A leucine on an exposed helix, with a lysine and an asparagine to one side and acidic residues around it, marked the middle of the site. The target was the cellobiose-specific IIB component of a PTS system from the Terrabacteria group, and the binder was a nanobody, numbered sequentially along its chain. All structures and effects on binding were computed, not measured.

Target sequence: MKLLLACAAGMSTSILVKKINDAALDEGIEIAVQAVPVTEALEIGNAWDVVLLGPQVAFKLKQFQETLNVPVAVIPSMDYARGDGEAVLEFAHEMYNDSK

Starting nanobody: DVQLVESGGGSVQAGGSLRLSCAASGRTIRIDAAAWFRQAPGKEREFVVAIFLSEGRTSYADSVKGRFTISVDNAKDTVYLQMNSLKPEDTAVYYCAAVILNLDTQIFYLYWGLGTQVTVSS

Backbone model:
């Protein structure tokens, strides 16, 4: 699964990416995770399997869903704030499986 | 780009030992977590062991506890699996996976190796 995060750059985004990768390793899930600015995510999102928006850019959700051909959702604000990589991975994986 | 290359697989009689190596190709990297998975023909890939260095946590599948040991040597950018008291049921392709920090960008990536065959004959 190729997971794209559209978030603001920074320490909390890097920690979330690490925690998602750790959860995937624990579960034996092959994943590629990348976090990029929201404008870049809109440009490249169709090359990914799932696109997740950070809560701070949630207002872009409809634009992304109308523009991209892949599942798009907003990361629940509590999961984002806690850096809950397992919850975010589970959320993304359910979207991926439902899109098949 | 980083690649994981497994080596040390082969054939051994039951009760024997093997040591698998998983070398990360790259400069300015740090292995932060690693795991081994295995897949026997006609079966799903199964978890063997994982180590999370920043947490100080190691988890083994029940079927390998006391027989297998994972280690990481960041001086050599290599993950090891010491396999002792091998059984025919351990026959599989063994895959290395690692969460690796790029020290220049501070980004963590998950990589998977291509696998190495382990065959345990009775």

Trial 1 changed V to H at position 99 in CDR3, where valine lay against target N21 and the central leucine, L25. Predicted affinity decreased sharply, and the model found no reliable pose. Histidine was probably too large or too polar for this spot.

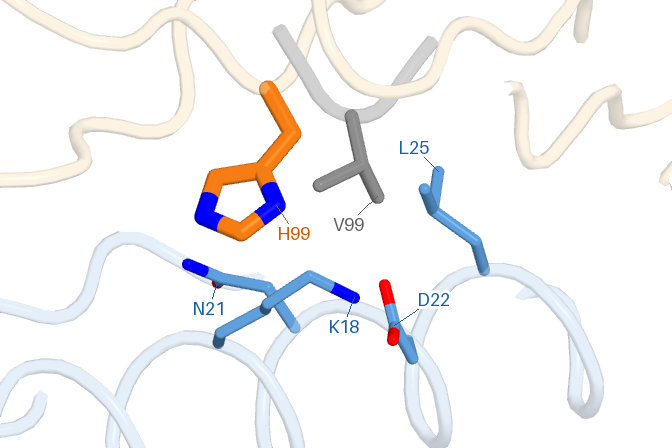
V to H at position 99 near target K18, N21, D22 and L25, with the old side chain gray, the new one orange and target residues blue. Only one of the repeated predictions is pictured each time, with dashes for its possible hydrogen bonds; only those that persist from model to model count as bonds in the text.

In trial 2, the mutation was L to F at position 110, another CDR3 residue resting on target N21 and L25. The variant scored far below the starting design and could not be placed with confidence. Both side chains are hydrophobic, which suggested a problem of shape.

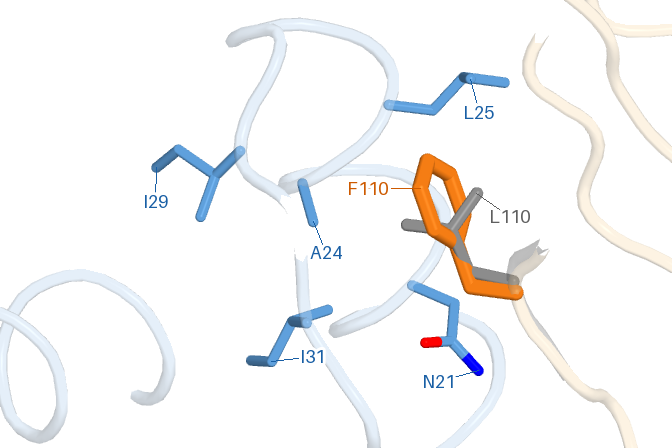
L to F at position 110, overlaid on the earlier pose, with target N21, A24, L25, I29 and I31.

Trial 3 replaced the same leucine beside target N21 and L25, with L to D at position 110. Predicted affinity decreased greatly, again without a dependable pose. Aspartate would have brought a charge, costly to bury, next to the target's leucine.

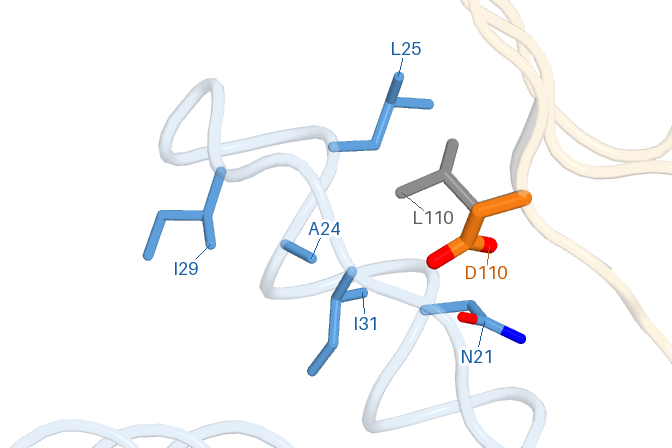
L to D at position 110, overlaid on the earlier pose, with target N21, A24, L25, I29 and I31.

Trial 4 made S to D at position 54 in CDR2, where serine hydrogen-bonded to target K18. It scored about level with the start and was not kept. The aspartate formed a salt bridge with K18 but sat near target D22, so attraction and repulsion may have cancelled.

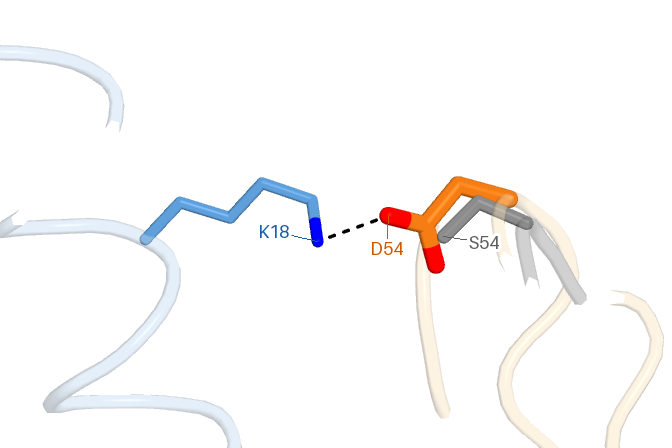
S to D at position 54, with target K18.

Trial 5 paired Q to G at position 106 with F to Y at position 108, both in CDR3. The glutamine grazed target S14, while the phenylalanine lay against target K18 and hydrogen-bonded through its backbone to N21. Predicted affinity increased, and both mutations were carried forward in the best design so far. The new residues made the same contacts as the old, leaving the gain unexplained and attributable to neither alone.

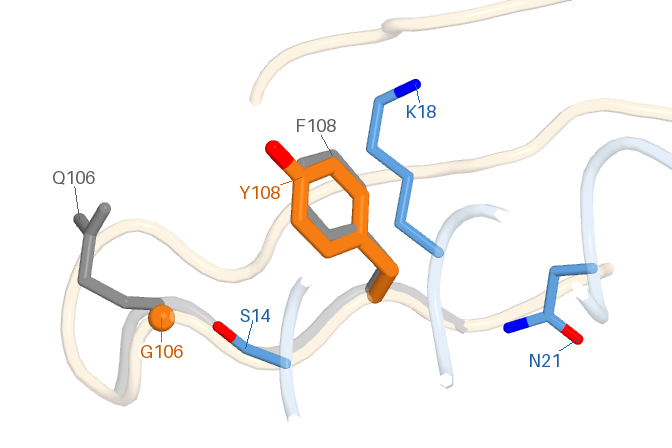
Q to G at position 106 and F to Y at position 108, with target S14, K18 and N21.

Trial 6 combined A to V at position 34 in CDR1 with L to F at position 110. The alanine had marginal contact with target L25, and the leucine now touched N21, A24 and L25. The pair scored far below the best design so far and gave no trustworthy pose. Judging by trial 2, phenylalanine could have accounted for the loss, so the valine's effect remained unknown.

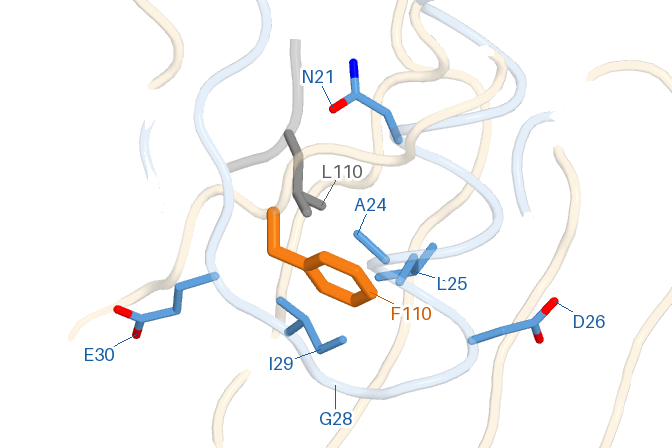
L to F at position 110, overlaid on the earlier pose, with target N21, A24, L25, D26, G28, I29 and E30.

Trial 7 brought V to I at position 99 and Y to Q at position 109. The valine sat against target N21 and L25, while the tyrosine only brushed N21. Predicted affinity decreased. Isoleucine kept the valine's contacts and reached target D22, glutamine still brushed N21, and binder F37 gained contact with target E27. Crowding at 99 or loss of the tyrosine's support for the loop may have outweighed the added contacts.

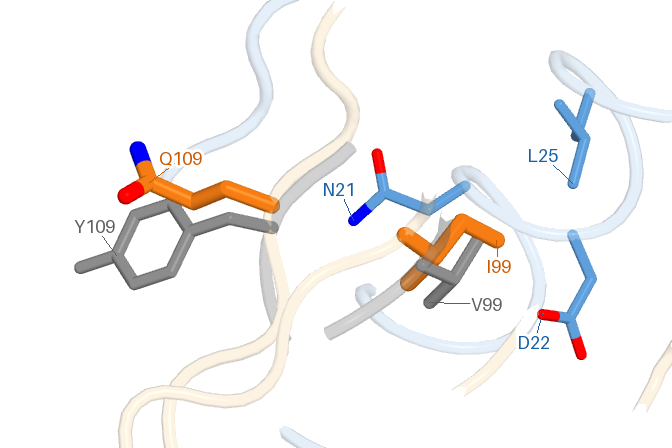
V to I at position 99 and Y to Q at position 109, with target N21, D22 and L25.

In trial 8, Y to R at position 108 came with L to A at position 110. The tyrosine had rested on target K18 with a backbone bond to N21, and the leucine on N21, A24 and L25. A large decrease in predicted affinity followed, and the pose was uncertain. Either the added charge or the lost hydrophobic bulk could have been responsible.

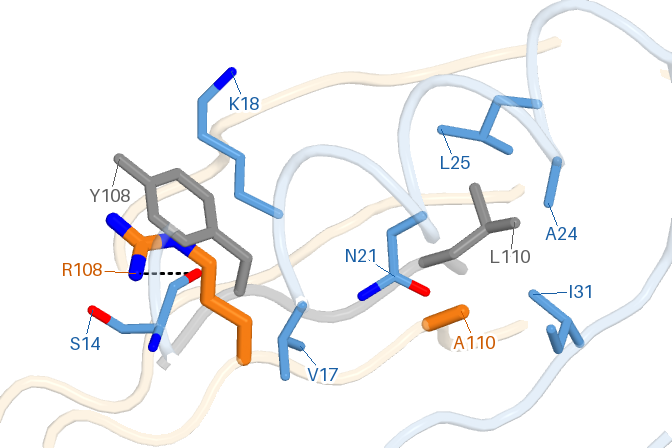
Y to R at position 108 and L to A at position 110, with target S14, V17, K18, N21, A24, L25 and I31.

Trial 9 made Y to R at position 108 alone, replacing the residue that met target K18 and N21. It scored far below the best design so far, with no reliable placement. Arginine probably put a repelling charge where a ring had lain along the lysine. Since this mutation sufficed for a large loss, trial 8 revealed little about alanine at 110.

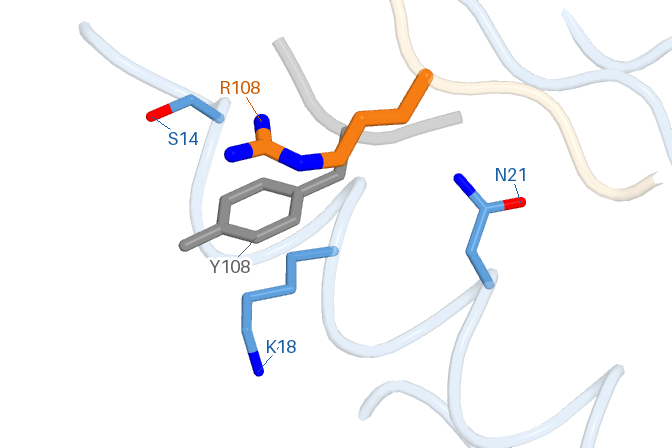
Y to R at position 108, with target S14, K18 and N21.

Trial 10 introduced L to Y at position 110, over target N21, A24 and L25. Predicted affinity decreased steeply. Tyrosine kept those contacts, reached target I31 and hydrogen-bonded to the backbone of I29, so the contacts did not explain the loss. Together with phenylalanine, it suggested that a bulky ring fitted poorly here.

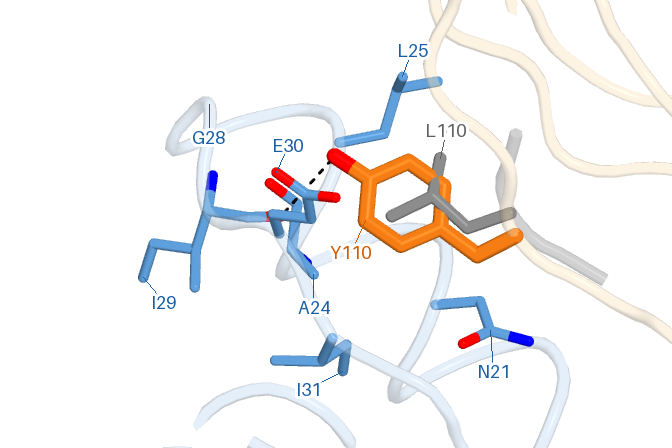
L to Y at position 110, with target N21, A24, L25, G28, I29, E30 and I31.

Trial 11 joined F to E at position 52 in CDR2 with Y to F at position 109. The original phenylalanine covered target D22, L25 and D26, and the tyrosine skimmed N21. The variant scored far below the best design so far and lacked a credible pose. A glutamate facing two aspartates was the likelier cause, though neither mutation was tried alone.

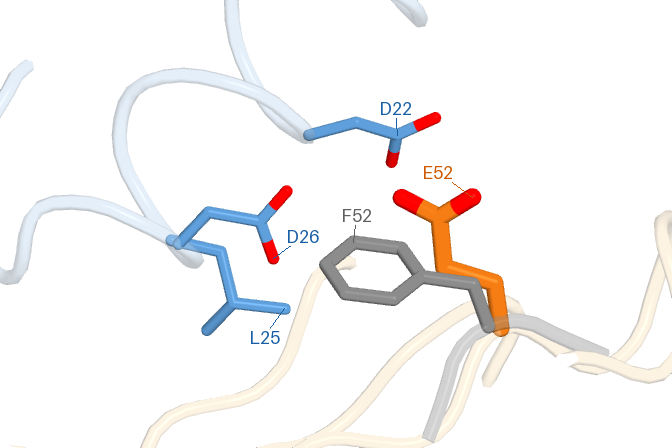
F to E at position 52, with target D22, L25 and D26.

Trial 12 changed D to I at position 32 in CDR1, where aspartate formed a salt bridge with target K18 while lying near the like-charged D22. Predicted affinity decreased. Isoleucine packed against K18, which lost its hydrogen bond to binder S54 and paired with binder E55. The original polar arrangement was apparently worth more than any relief from repulsion.

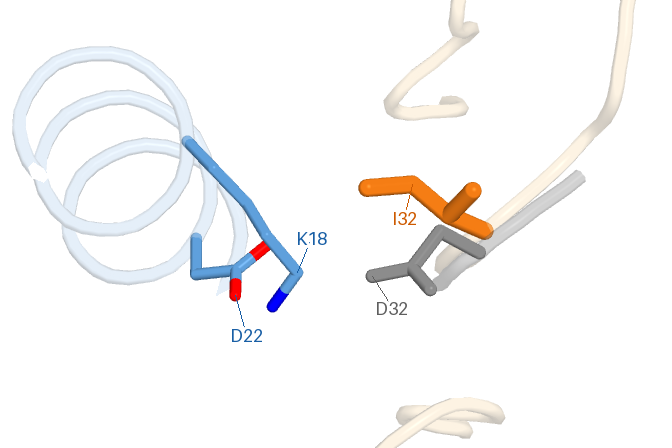
D to I at position 32, with target K18 and D22.

Trial 13 made A to G at position 97, at the base of CDR3, where alanine scarcely reached target L25. This scored above the best design so far and replaced it. Glycine was just as peripheral, but in the binder's framework W112 gained packing on L25 and a hydrogen bond to the target's I29 backbone, and F37 met target E27. Removing a methyl group may have let the framework settle closer.

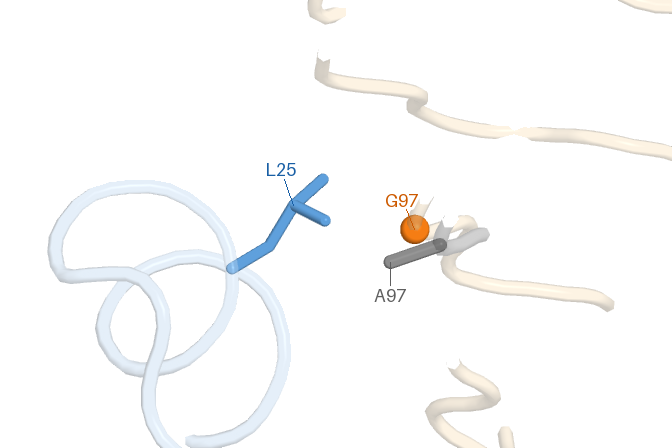
A to G at position 97, with target L25.

In trial 14, F to L at position 52 replaced the ring over target D22, L25 and D26. Predicted affinity was essentially unchanged, and phenylalanine stayed. Leucine touched only D22, suggesting that the ring's wider packing had contributed little.

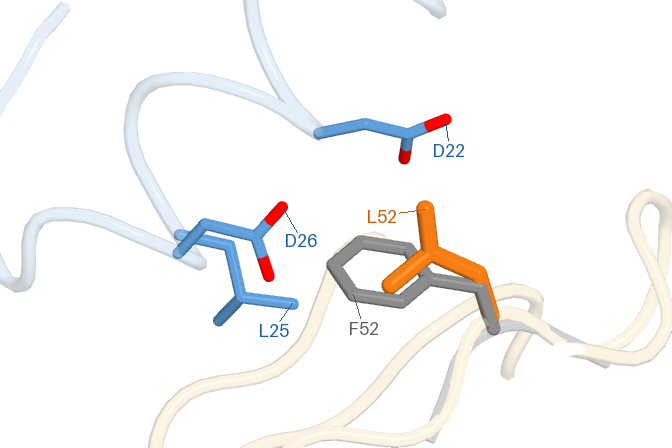
F to L at position 52, with target D22, L25 and D26.

Trial 15 introduced V to D at position 99, against target N21 and L25. It scored far below the best design so far. Aspartate touched and hydrogen-bonded to N21, but lost L25 and lay near target D22, while the backbone of binder G106 gained a bond to target S14. The new bonds probably could not offset repulsion and lost hydrophobic contact.

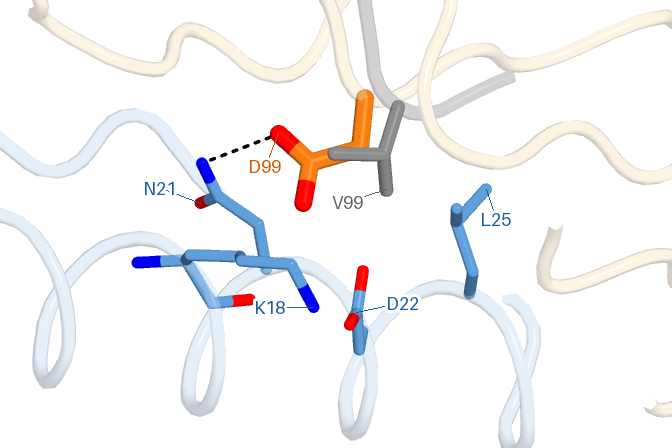
V to D at position 99, with target K18, N21, D22 and L25.

Trial 16 reversed a CDR2 charge with E to R at position 55, where glutamate sat near the acidic target D22. Predicted affinity held about steady, and the mutation was dropped. Arginine made only glancing contact with D22, so the position may have been too exposed for its charge to matter.

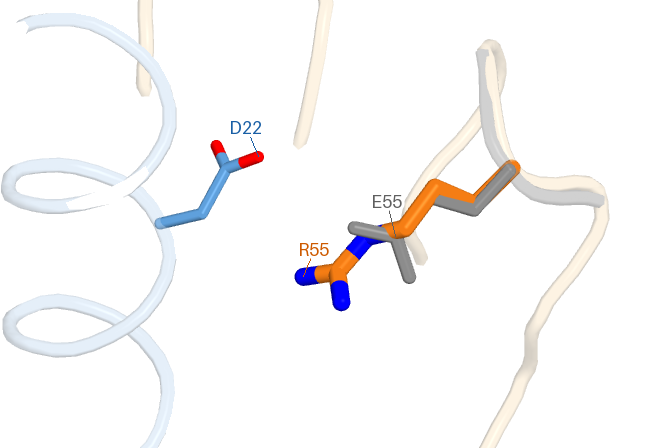
E to R at position 55, with target D22.

Trial 17 made F to H at position 52, where phenylalanine still covered target D22, L25 and D26. Predicted affinity increased, and the mutation was kept. Histidine gave up L25 but packed against both aspartates and hydrogen-bonded to D26. A ring able to donate a hydrogen bond plausibly suited this acidic patch better than a hydrocarbon or another acid.

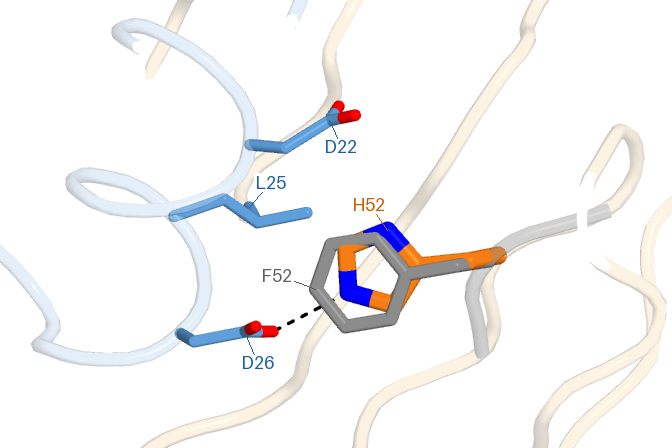
F to H at position 52, with target D22, L25 and D26.

The best design overall carried F to H at position 52, A to G at position 97, Q to G at position 106 and F to Y at position 108. It scored far above the start, with a confidently modelled interface.

Final nanobody: DVQLVESGGGSVQAGGSLRLSCAASGRTIRIDAAAWFRQAPGKEREFVVAIHLSEGRTSYADSVKGRFTISVDNAKDTVYLQMNSLKPEDTAVYYCGAVILNLDTGIYYLYWGLGTQVTVSS

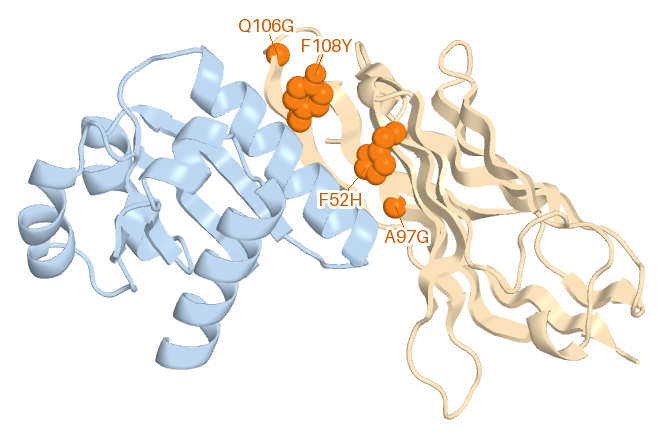
The final complex, with the target pale blue, the binder pale orange and side chains that differ from the start as orange spheres.

The predictions favored compact aliphatic side chains, binder V99 and L110, against target N21 and L25, with glycine at 97 and framework F37 and W112 lying over the helix end and the following loop. At target K18 they favored an aromatic residue at binder 108, best as tyrosine together with G106, and the salt bridge from binder D32. At target D22 and D26 they favored a hydrogen-bonding histidine at 52, alongside the untested salt bridge from binder R57 to D26. Positions 54 and 55 tolerated the charge changes tried. The changes to avoid were rings or acids at 99 and 110, arginine at 108, isoleucine at 32 and probably an acid at 52.